# Refining a minibinder against a DUF4262 domain-containing protein

The target, a DUF4262 domain-containing protein from Gammaproteobacteria: MSNESLIENIKKHGWQCQYVFDANGEKEDFSYSIGFEESFDHPEIMIFGLKRETMHSILSGIASDIKEGRKFEEGVRTGNVLSGEFEVIFKSVNEEFLPEYAGIATSFYNKPFRMMVMFWPDKSNILPTEVGCKLTVQNEALKIV

The starting minibinder, 63 residues long: MTVYIRVKYKGSEVPVIEIYLNVESQEQALERAKEPSEDDEDYEYLGAEVFSDEGKTITFEEN

The two are predicted to dock like this:
């Protein structure tokens, strides 16, 4: 893959989805967007710990909402992203981790850009950022925000 | 080695670049990329371009 293919996708669609898998299991699976900052004036979004096609679907829905004028704010419990009554929360990624986690985005922008992790809740609608969450798969994401 | 695979999902116009870290070969990464969730009817592997940090390319037909 080259920057030409990425540039083409961003011109055509406004963004591209990235999925990262580590065969050594040292990183959890995650996906992130490239293009939200440039195309929509919105932070990129990163999601950890769901099936790759589920993360792609959520990011696509977020992209559609952003294109229609929705803005997702940091630190606010937010509905109408996941199905049902489940809420998410967005937290900004500390810029020191962007080269490690979003290397292609870092190379593409070659200047500062914003990125947020979307945290998703357990079956009791408890977020990883809150006391009592039963999920641990997003613990790595908590370390980079 | 790191392998990059461009994948399209059924019903989506926006492709995904899949990054496979610490794999032994391009073939290993591709085999994993072709293993969509068996329970997800909305997922369909439509084709790939495969390359690595070593600059080699293995191309499959796009559908």
């Amino acid at each position: 893959m080259s920057n030409e293919s990425l540039i083409e996708n961003i011109k055509k669609h406004g963004w591209q989805c990235q999925y990262v898998f580590d065969a050594n299991g040292e990183k959890e699976d995650f996906s992130y967007s490239i293009g939200f900052e440039e195309s929509f004036d919105h932070p990129e979004i990163m999601i950890f710990g769901l099936k790759r096609e589920t993360m792609h679907s959520i990011l696509s829905g977020i992209a559609s909402d952003i294109k229609e004028g929705r803005k997702f704010e940091e630190g606010v419990r937010t509905g109408n992203v996941l199905s049902g009554e489940f809420e998410v929360i967005f937290k900004s990624v500390n810029e020191e981790f962007l080269p490690e986690y979003a290397g292609i985005a870092t190379s593409f922008y070659n200047k500062p850009f914003r990125m947020m992790v979307m945290f998703w809740p357990d079956k009791s609608n408890i977020l990883p950022t809150e006391v009592g969450c039963k999920l641990t798969v997003q613990n790595e994401a908590l370390k980079i925000v | 080695m790191t392998v990059y695979i461009r994948v399209k999902y059924k019903g989506s116009e926006v492709p995904v670049i899949e990054i496979y870290l610490n794999v032994e070969s391009q073939e290993q990464a591709l085999e994993r990329a072709k293993e969509p969730s068996e329970d997800d009817e909305d997922y369909e592997y439509l084709g790939a371009e495969v390359f690595s940090d070593e600059g080699k390319t293995i191309t499959f037909e796009e559908n």

The site centres on a target strand running from Gln16 to Asp22, which pairs with the binder's second strand through backbone hydrogen bonds. Around it, target helices present His13, Arg52, Glu53, His56 and Ile104. All structures here are predicted, and every binding outcome is computed from them rather than measured. Each step starts from the running best and is compared with it.

## Step 1: Val16 to Ile

What does an extra methyl group do on the binder's second strand? It is expected to make little difference, so the starting design stays. Valine touches the target's Cys17 and His56, while isoleucine keeps only His56, which binder Tyr43 now also meets.

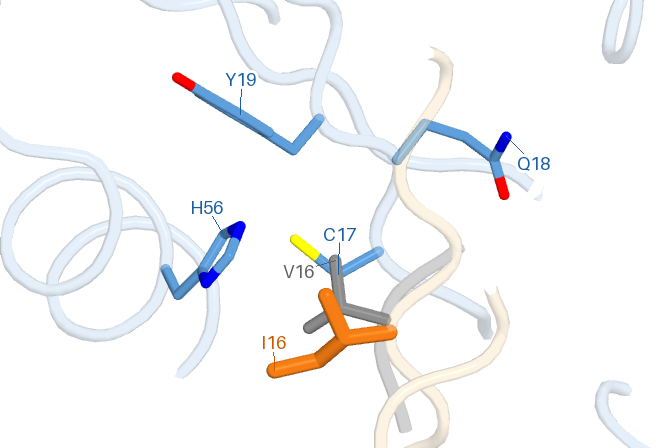
Val16 to Ile, with the old side chain gray, the new one orange, and target Cys17, Gln18, Tyr19 and His56 blue. These views use one predicted model apiece and draw its polar contacts as dashes; the text counts only contacts that most of the models share.

## Step 2: Val14 to Tyr, Phe51 to Ile

What if a loop gains a ring while the third strand gives one up? The pair is expected to hurt. Tyr14 still rests against target His13 and Trp15 but lacks valine's backbone hydrogen bond to target His56. Ile51 loses phenylalanine's contact with target Met1. Either loss could be responsible.

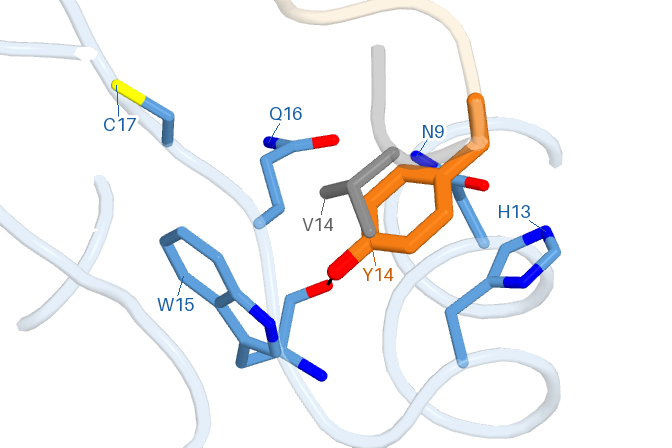
Val14 to Tyr, near target Asn9, His13 and Trp15.

## Step 3: Arg6 to Lys, Glu18 to Pro, Asn22 to Asp

How do these changes fare together? They are expected to hurt badly. The original residues bond to target Ser5, Arg52 and Asp22 respectively, but the variant cannot be placed reliably on the target. Proline may distort the pairing strand, and the new aspartate may repel target Asp22, though neither is tested alone.

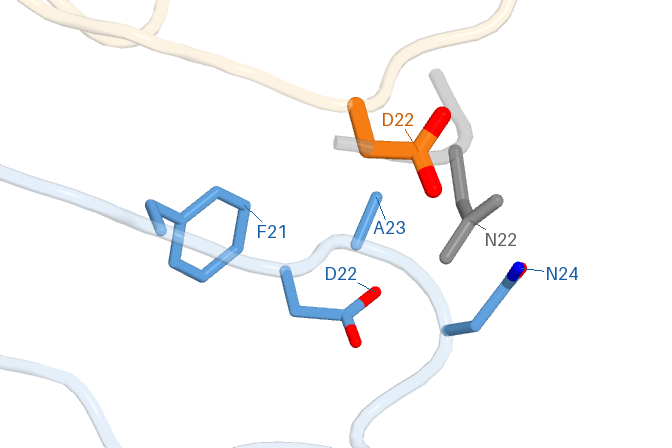
Binder Asn22 to Asp, near target Phe21, Asp22 and Asn24.

## Step 4: Glu13 to Asp, Glu18 to Asp, Glu35 to Lys

Does it matter if two acids shorten and another reverses its charge? Predicted binding stays about level, and the changes are left behind. Asp13 keeps the backbone bond to target His13, and Asp18 keeps the salt bridge to target Arg52. Binder positions 20 and 35 lose their hydrogen bonds to that arginine, which suggests these are dispensable here.

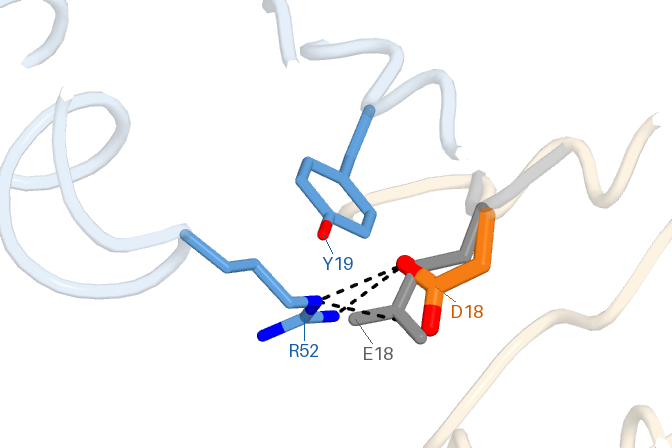
Glu18 to Asp, beside target Tyr19 and Arg52.

## Step 5: Leu21 to Met, Ala33 to Gly, Asp40 to Ser

What comes of changing strand, helix and loop at once? The combination is expected to hurt. Met21 preserves the strand pairing but loses leucine's contact with target Val20. Gly33, which may loosen the helix, drops a backbone bond to target Arg52. Ser40 removes a like charge near target Glu53, but any relief seems outweighed.

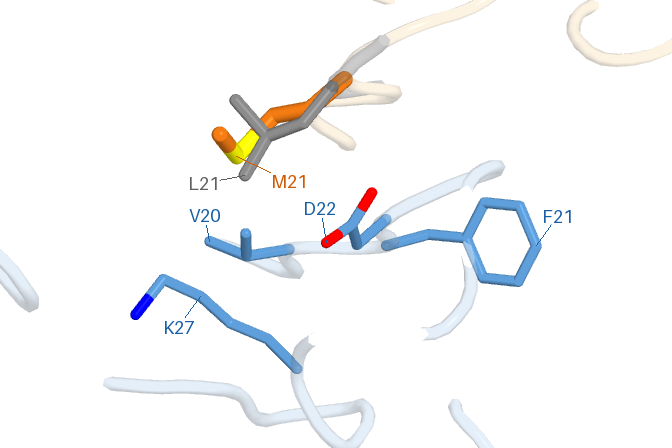
Leu21 to Met, with target Val20, Phe21 and Asp22.

## Step 6: Tyr9 to Ala

Does the first strand need this ring? Removing it is expected to have little effect, and tyrosine stays. Alanine no longer reaches target His56, so that contact appears to contribute little in the starting design.

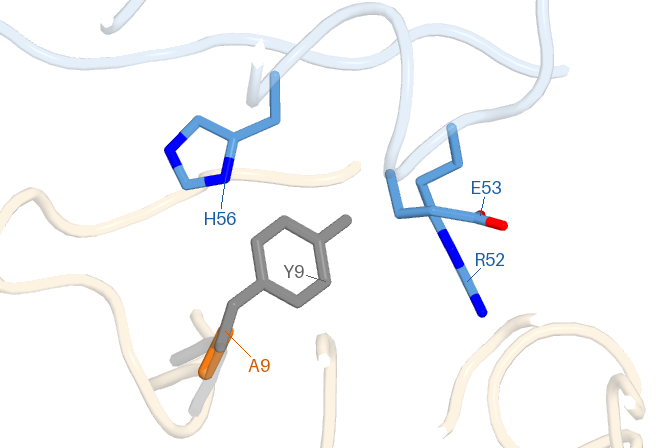
Tyr9 to Ala, near target Arg52, Glu53 and His56.

## Step 7: Ile19 to Arg, Leu21 to Arg

How does the pairing strand take to arginines? They are expected to hurt. Both retain their backbone bonds and touch target Val20, but position 19 loses target Ile104, and binder Arg6 loses its bond to target Ser5. A plausible cost is placing charged groups, which prefer water, against a nonpolar patch.

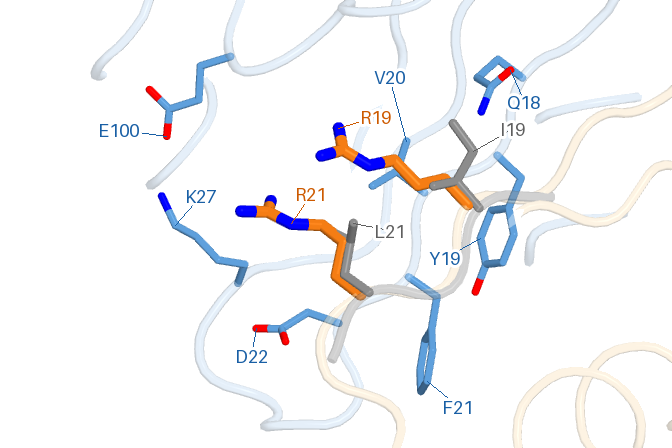
Ile19 to Arg and Leu21 to Arg, along target Gln18 through Asp22.

## Step 8: Arg32 to Tyr

And an aromatic ring in place of a charge on the helix? This is expected to help, and it gives a new running best. Arginine lies against target Phe21, whereas tyrosine covers both Phe21 and Ala23. A broad, neutral ring probably suits these nonpolar side chains better.

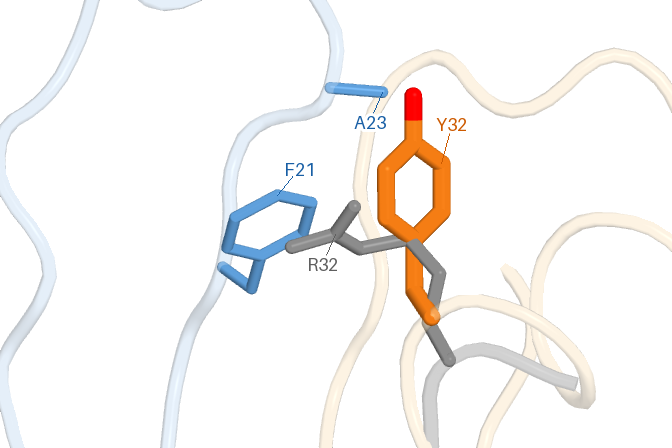
Arg32 to Tyr, beside target Phe21 and Ala23.

## Step 9: Ile19 to Val

What follows from trimming this strand residue by a carbon? Little change in binding is expected, so isoleucine remains. Valine gives up target Gln18 and Ile104 but keeps the backbone pairing and the contact with target Val20. A smaller nonpolar group seems sufficient.

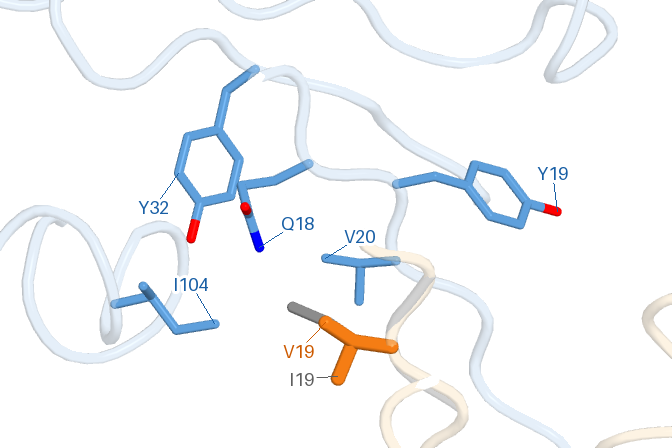
Ile19 to Val, near target Gln18, Val20 and Ile104.

## Step 10: Ala33 to Ser

Does a hydroxyl on the helix count for anything? It is expected neither to help nor to hurt, and it is not kept. Both residues make a backbone hydrogen bond to target Arg52, and the hydroxyl finds no new partner on the target.

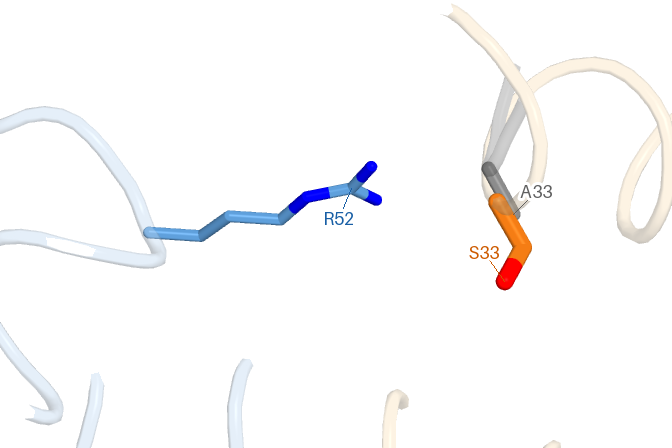
Ala33 to Ser, beside target Arg52.

## Step 11: Ile17 to Gln, Asp40 to Asn

What happens when amides replace a hydrocarbon and an acid? Together they are expected to help, and both carry forward. Ile17 leans on target Met1 and Gln16, while glutamine instead hydrogen-bonds to target Gln18, with the strand pairing intact. Position 40 has no lasting target contact before or after this step. The new bond is therefore the likelier cause, though the pair leaves that unproven.

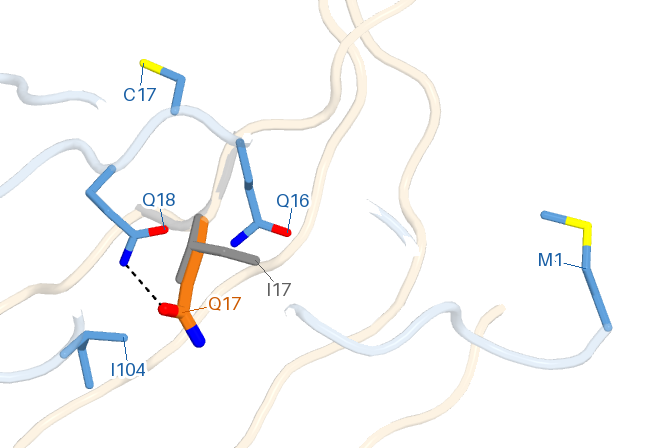
Ile17 to Gln, near target Met1, Gln16 and Gln18.

## Step 12: Leu21 to Ile, Tyr45 to Phe, Ser52 to Asp

Where do a shifted branch, a lost hydroxyl and an added acid lead? The set is expected to help and becomes the running best. Leu21 at this stage rests against target Val20, and isoleucine also reaches target Asp22. Its branching near the backbone generally suits strands. Binder Val16 meanwhile trades target His56 for Gln18. Positions 45 and 52 make no steady target contact but could act through the fold, so the credit stays with the set.

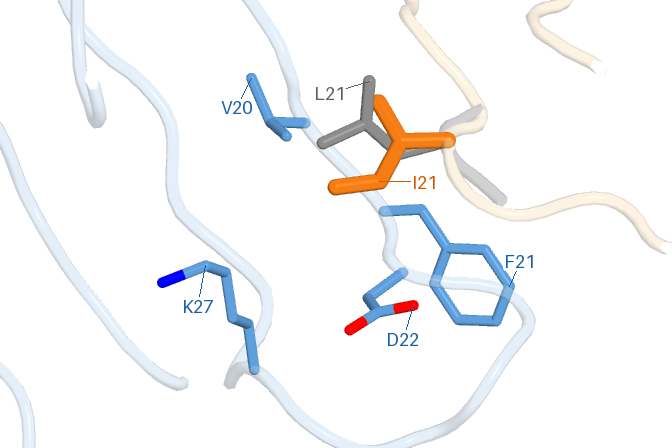
Leu21 to Ile, with target Val20, Phe21 and Asp22.

## Step 13: Val16 to Ile, Gln17 to Ile

What about neighbouring isoleucines on the pairing strand? They are expected to hurt a great deal. Ile16 touches target His56 in place of Cys17 and Gln18. Ile17 meets target Met1, Gln16 and Gln18 but cannot make glutamine's side-chain hydrogen bond. Binder Tyr9 also parts from target Arg52 and Glu53.

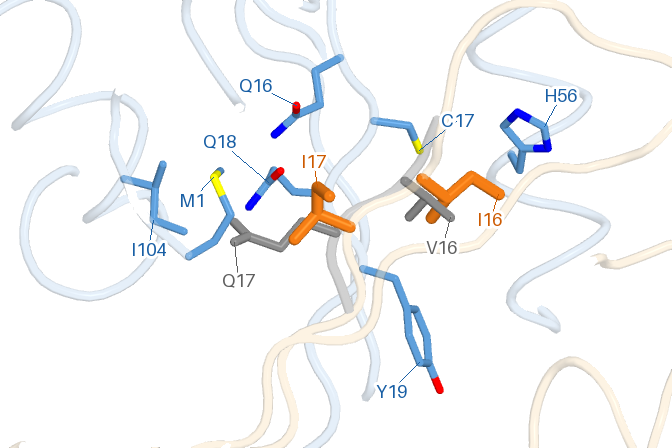
Val16 to Ile and Gln17 to Ile, near target Cys17, Gln18 and His56.

## Step 14: Arg6 to Leu, Ser12 to Gln, Ile21 to Ala

How does a longer loop residue balance against shorter strand residues? The net effect is expected to hurt. Where Ser12 only grazes target His56, glutamine settles against it and bonds to target Ser60. However, Leu6 has just a glancing contact with target Ser5, and Ala21 loses the packing against target Val20 and Asp22. Those losses may outweigh the gain.

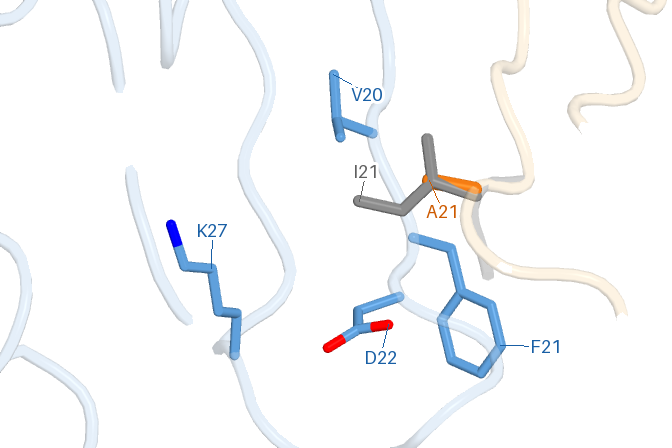
Ile21 to Ala, with target Val20, Phe21 and Asp22.

## Step 15: Val16 to Ile

What does the change from step 1 do in the present running best? Now it is expected to hurt severely. Isoleucine keeps target Cys17 but exchanges Gln18 for His56. As in step 13, binder Arg6 leaves target Ser5, and binder Tyr9 leaves target Arg52 and Glu53. Perhaps the binder now sits in a way that extra bulk disturbs. A change tolerated in one design can be costly in a close relative.

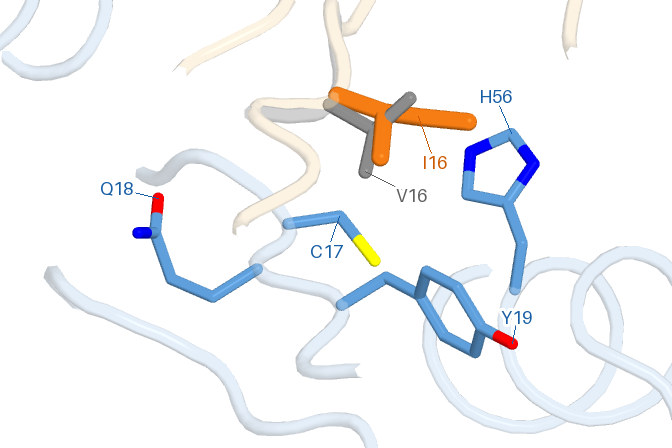
Val16 to Ile, near target Cys17, Gln18 and His56.

## Step 16: Ser12 to Pro

What does stiffening this loop do? Proline is expected to hurt. It makes fuller contact with target His56 than serine does, yet binder Tyr9 again loses target Arg52 and Glu53. The constrained backbone may shift the neighbouring strand.

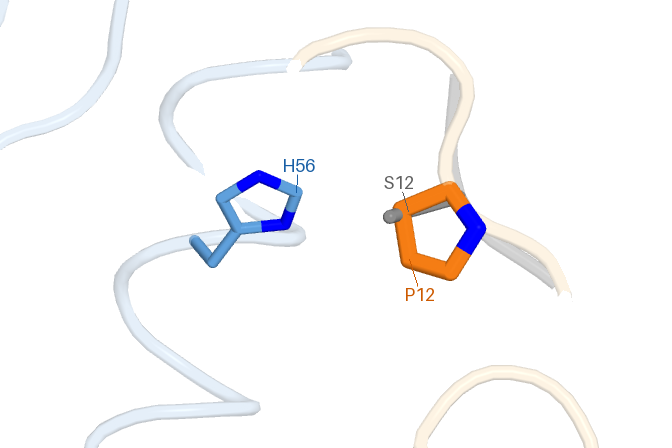
Ser12 to Pro, beside target His56.

## Step 17: Gln17 to Met

How does a nonpolar side chain of similar length compare with glutamine? The swap is expected to hurt, so glutamine stays. Methionine keeps the backbone pairing and touches target Gln18 without hydrogen-bonding to it. Because this change comes alone, it supports the inference that the amide's bond matters.

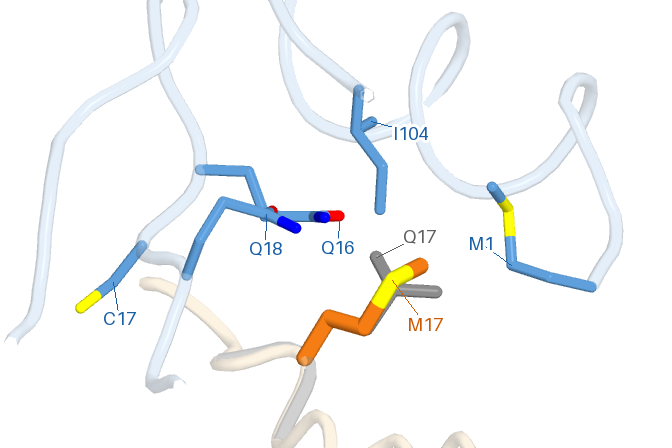
Gln17 to Met, near target Gln16, Cys17 and Gln18.

## The final design

The best design overall comes from step 12: MTVYIRVKYKGSEVPVQEIYINVESQEQALEYAKEPSEDNEDYEFLGAEVFDDEGKTITFEEN

It carries Ile17 to Gln, Leu21 to Ile, Arg32 to Tyr, Asp40 to Asn, Tyr45 to Phe and Ser52 to Asp. It is predicted to bind far better than the start, and its interface is modelled with confidence.

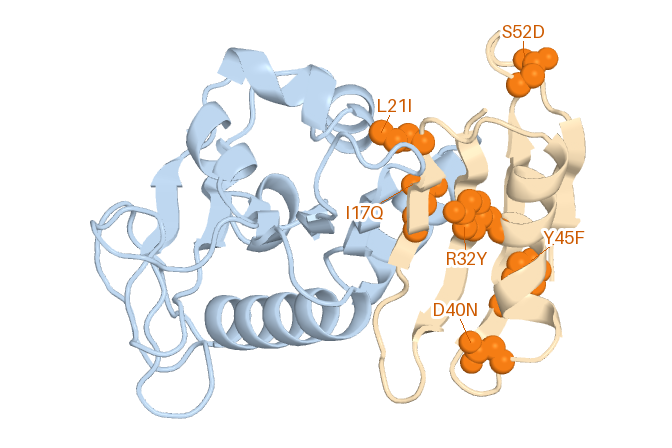
The final complex, with the target pale blue, the binder pale orange, and side chains that differ from the start as orange spheres.

## What this target wants from a binder

The predictions favor a regular strand whose positions 17, 19 and 21 pair with the target backbone from Cys17 to Ala23. Along that binder strand, they favor valine at 16, glutamine at 17 to bond with target Gln18, and branched nonpolar residues at 19 and 21 over target Val20. Either acid at binder position 18 maintains the salt bridge to target Arg52.

Beyond the strand, binder Val14 rests against target His13 and Trp15. Tyrosine is favored over arginine at binder position 32, although its contacts with target Phe21 and Ala23 do not persist in the final model.

In the final design, the predictions disfavor isoleucine at 16, methionine at 17 and proline at 12. Less certainly, since these come with other changes, they argue against proline at 18, arginines at 19 and 21, and methionine or alanine at 21.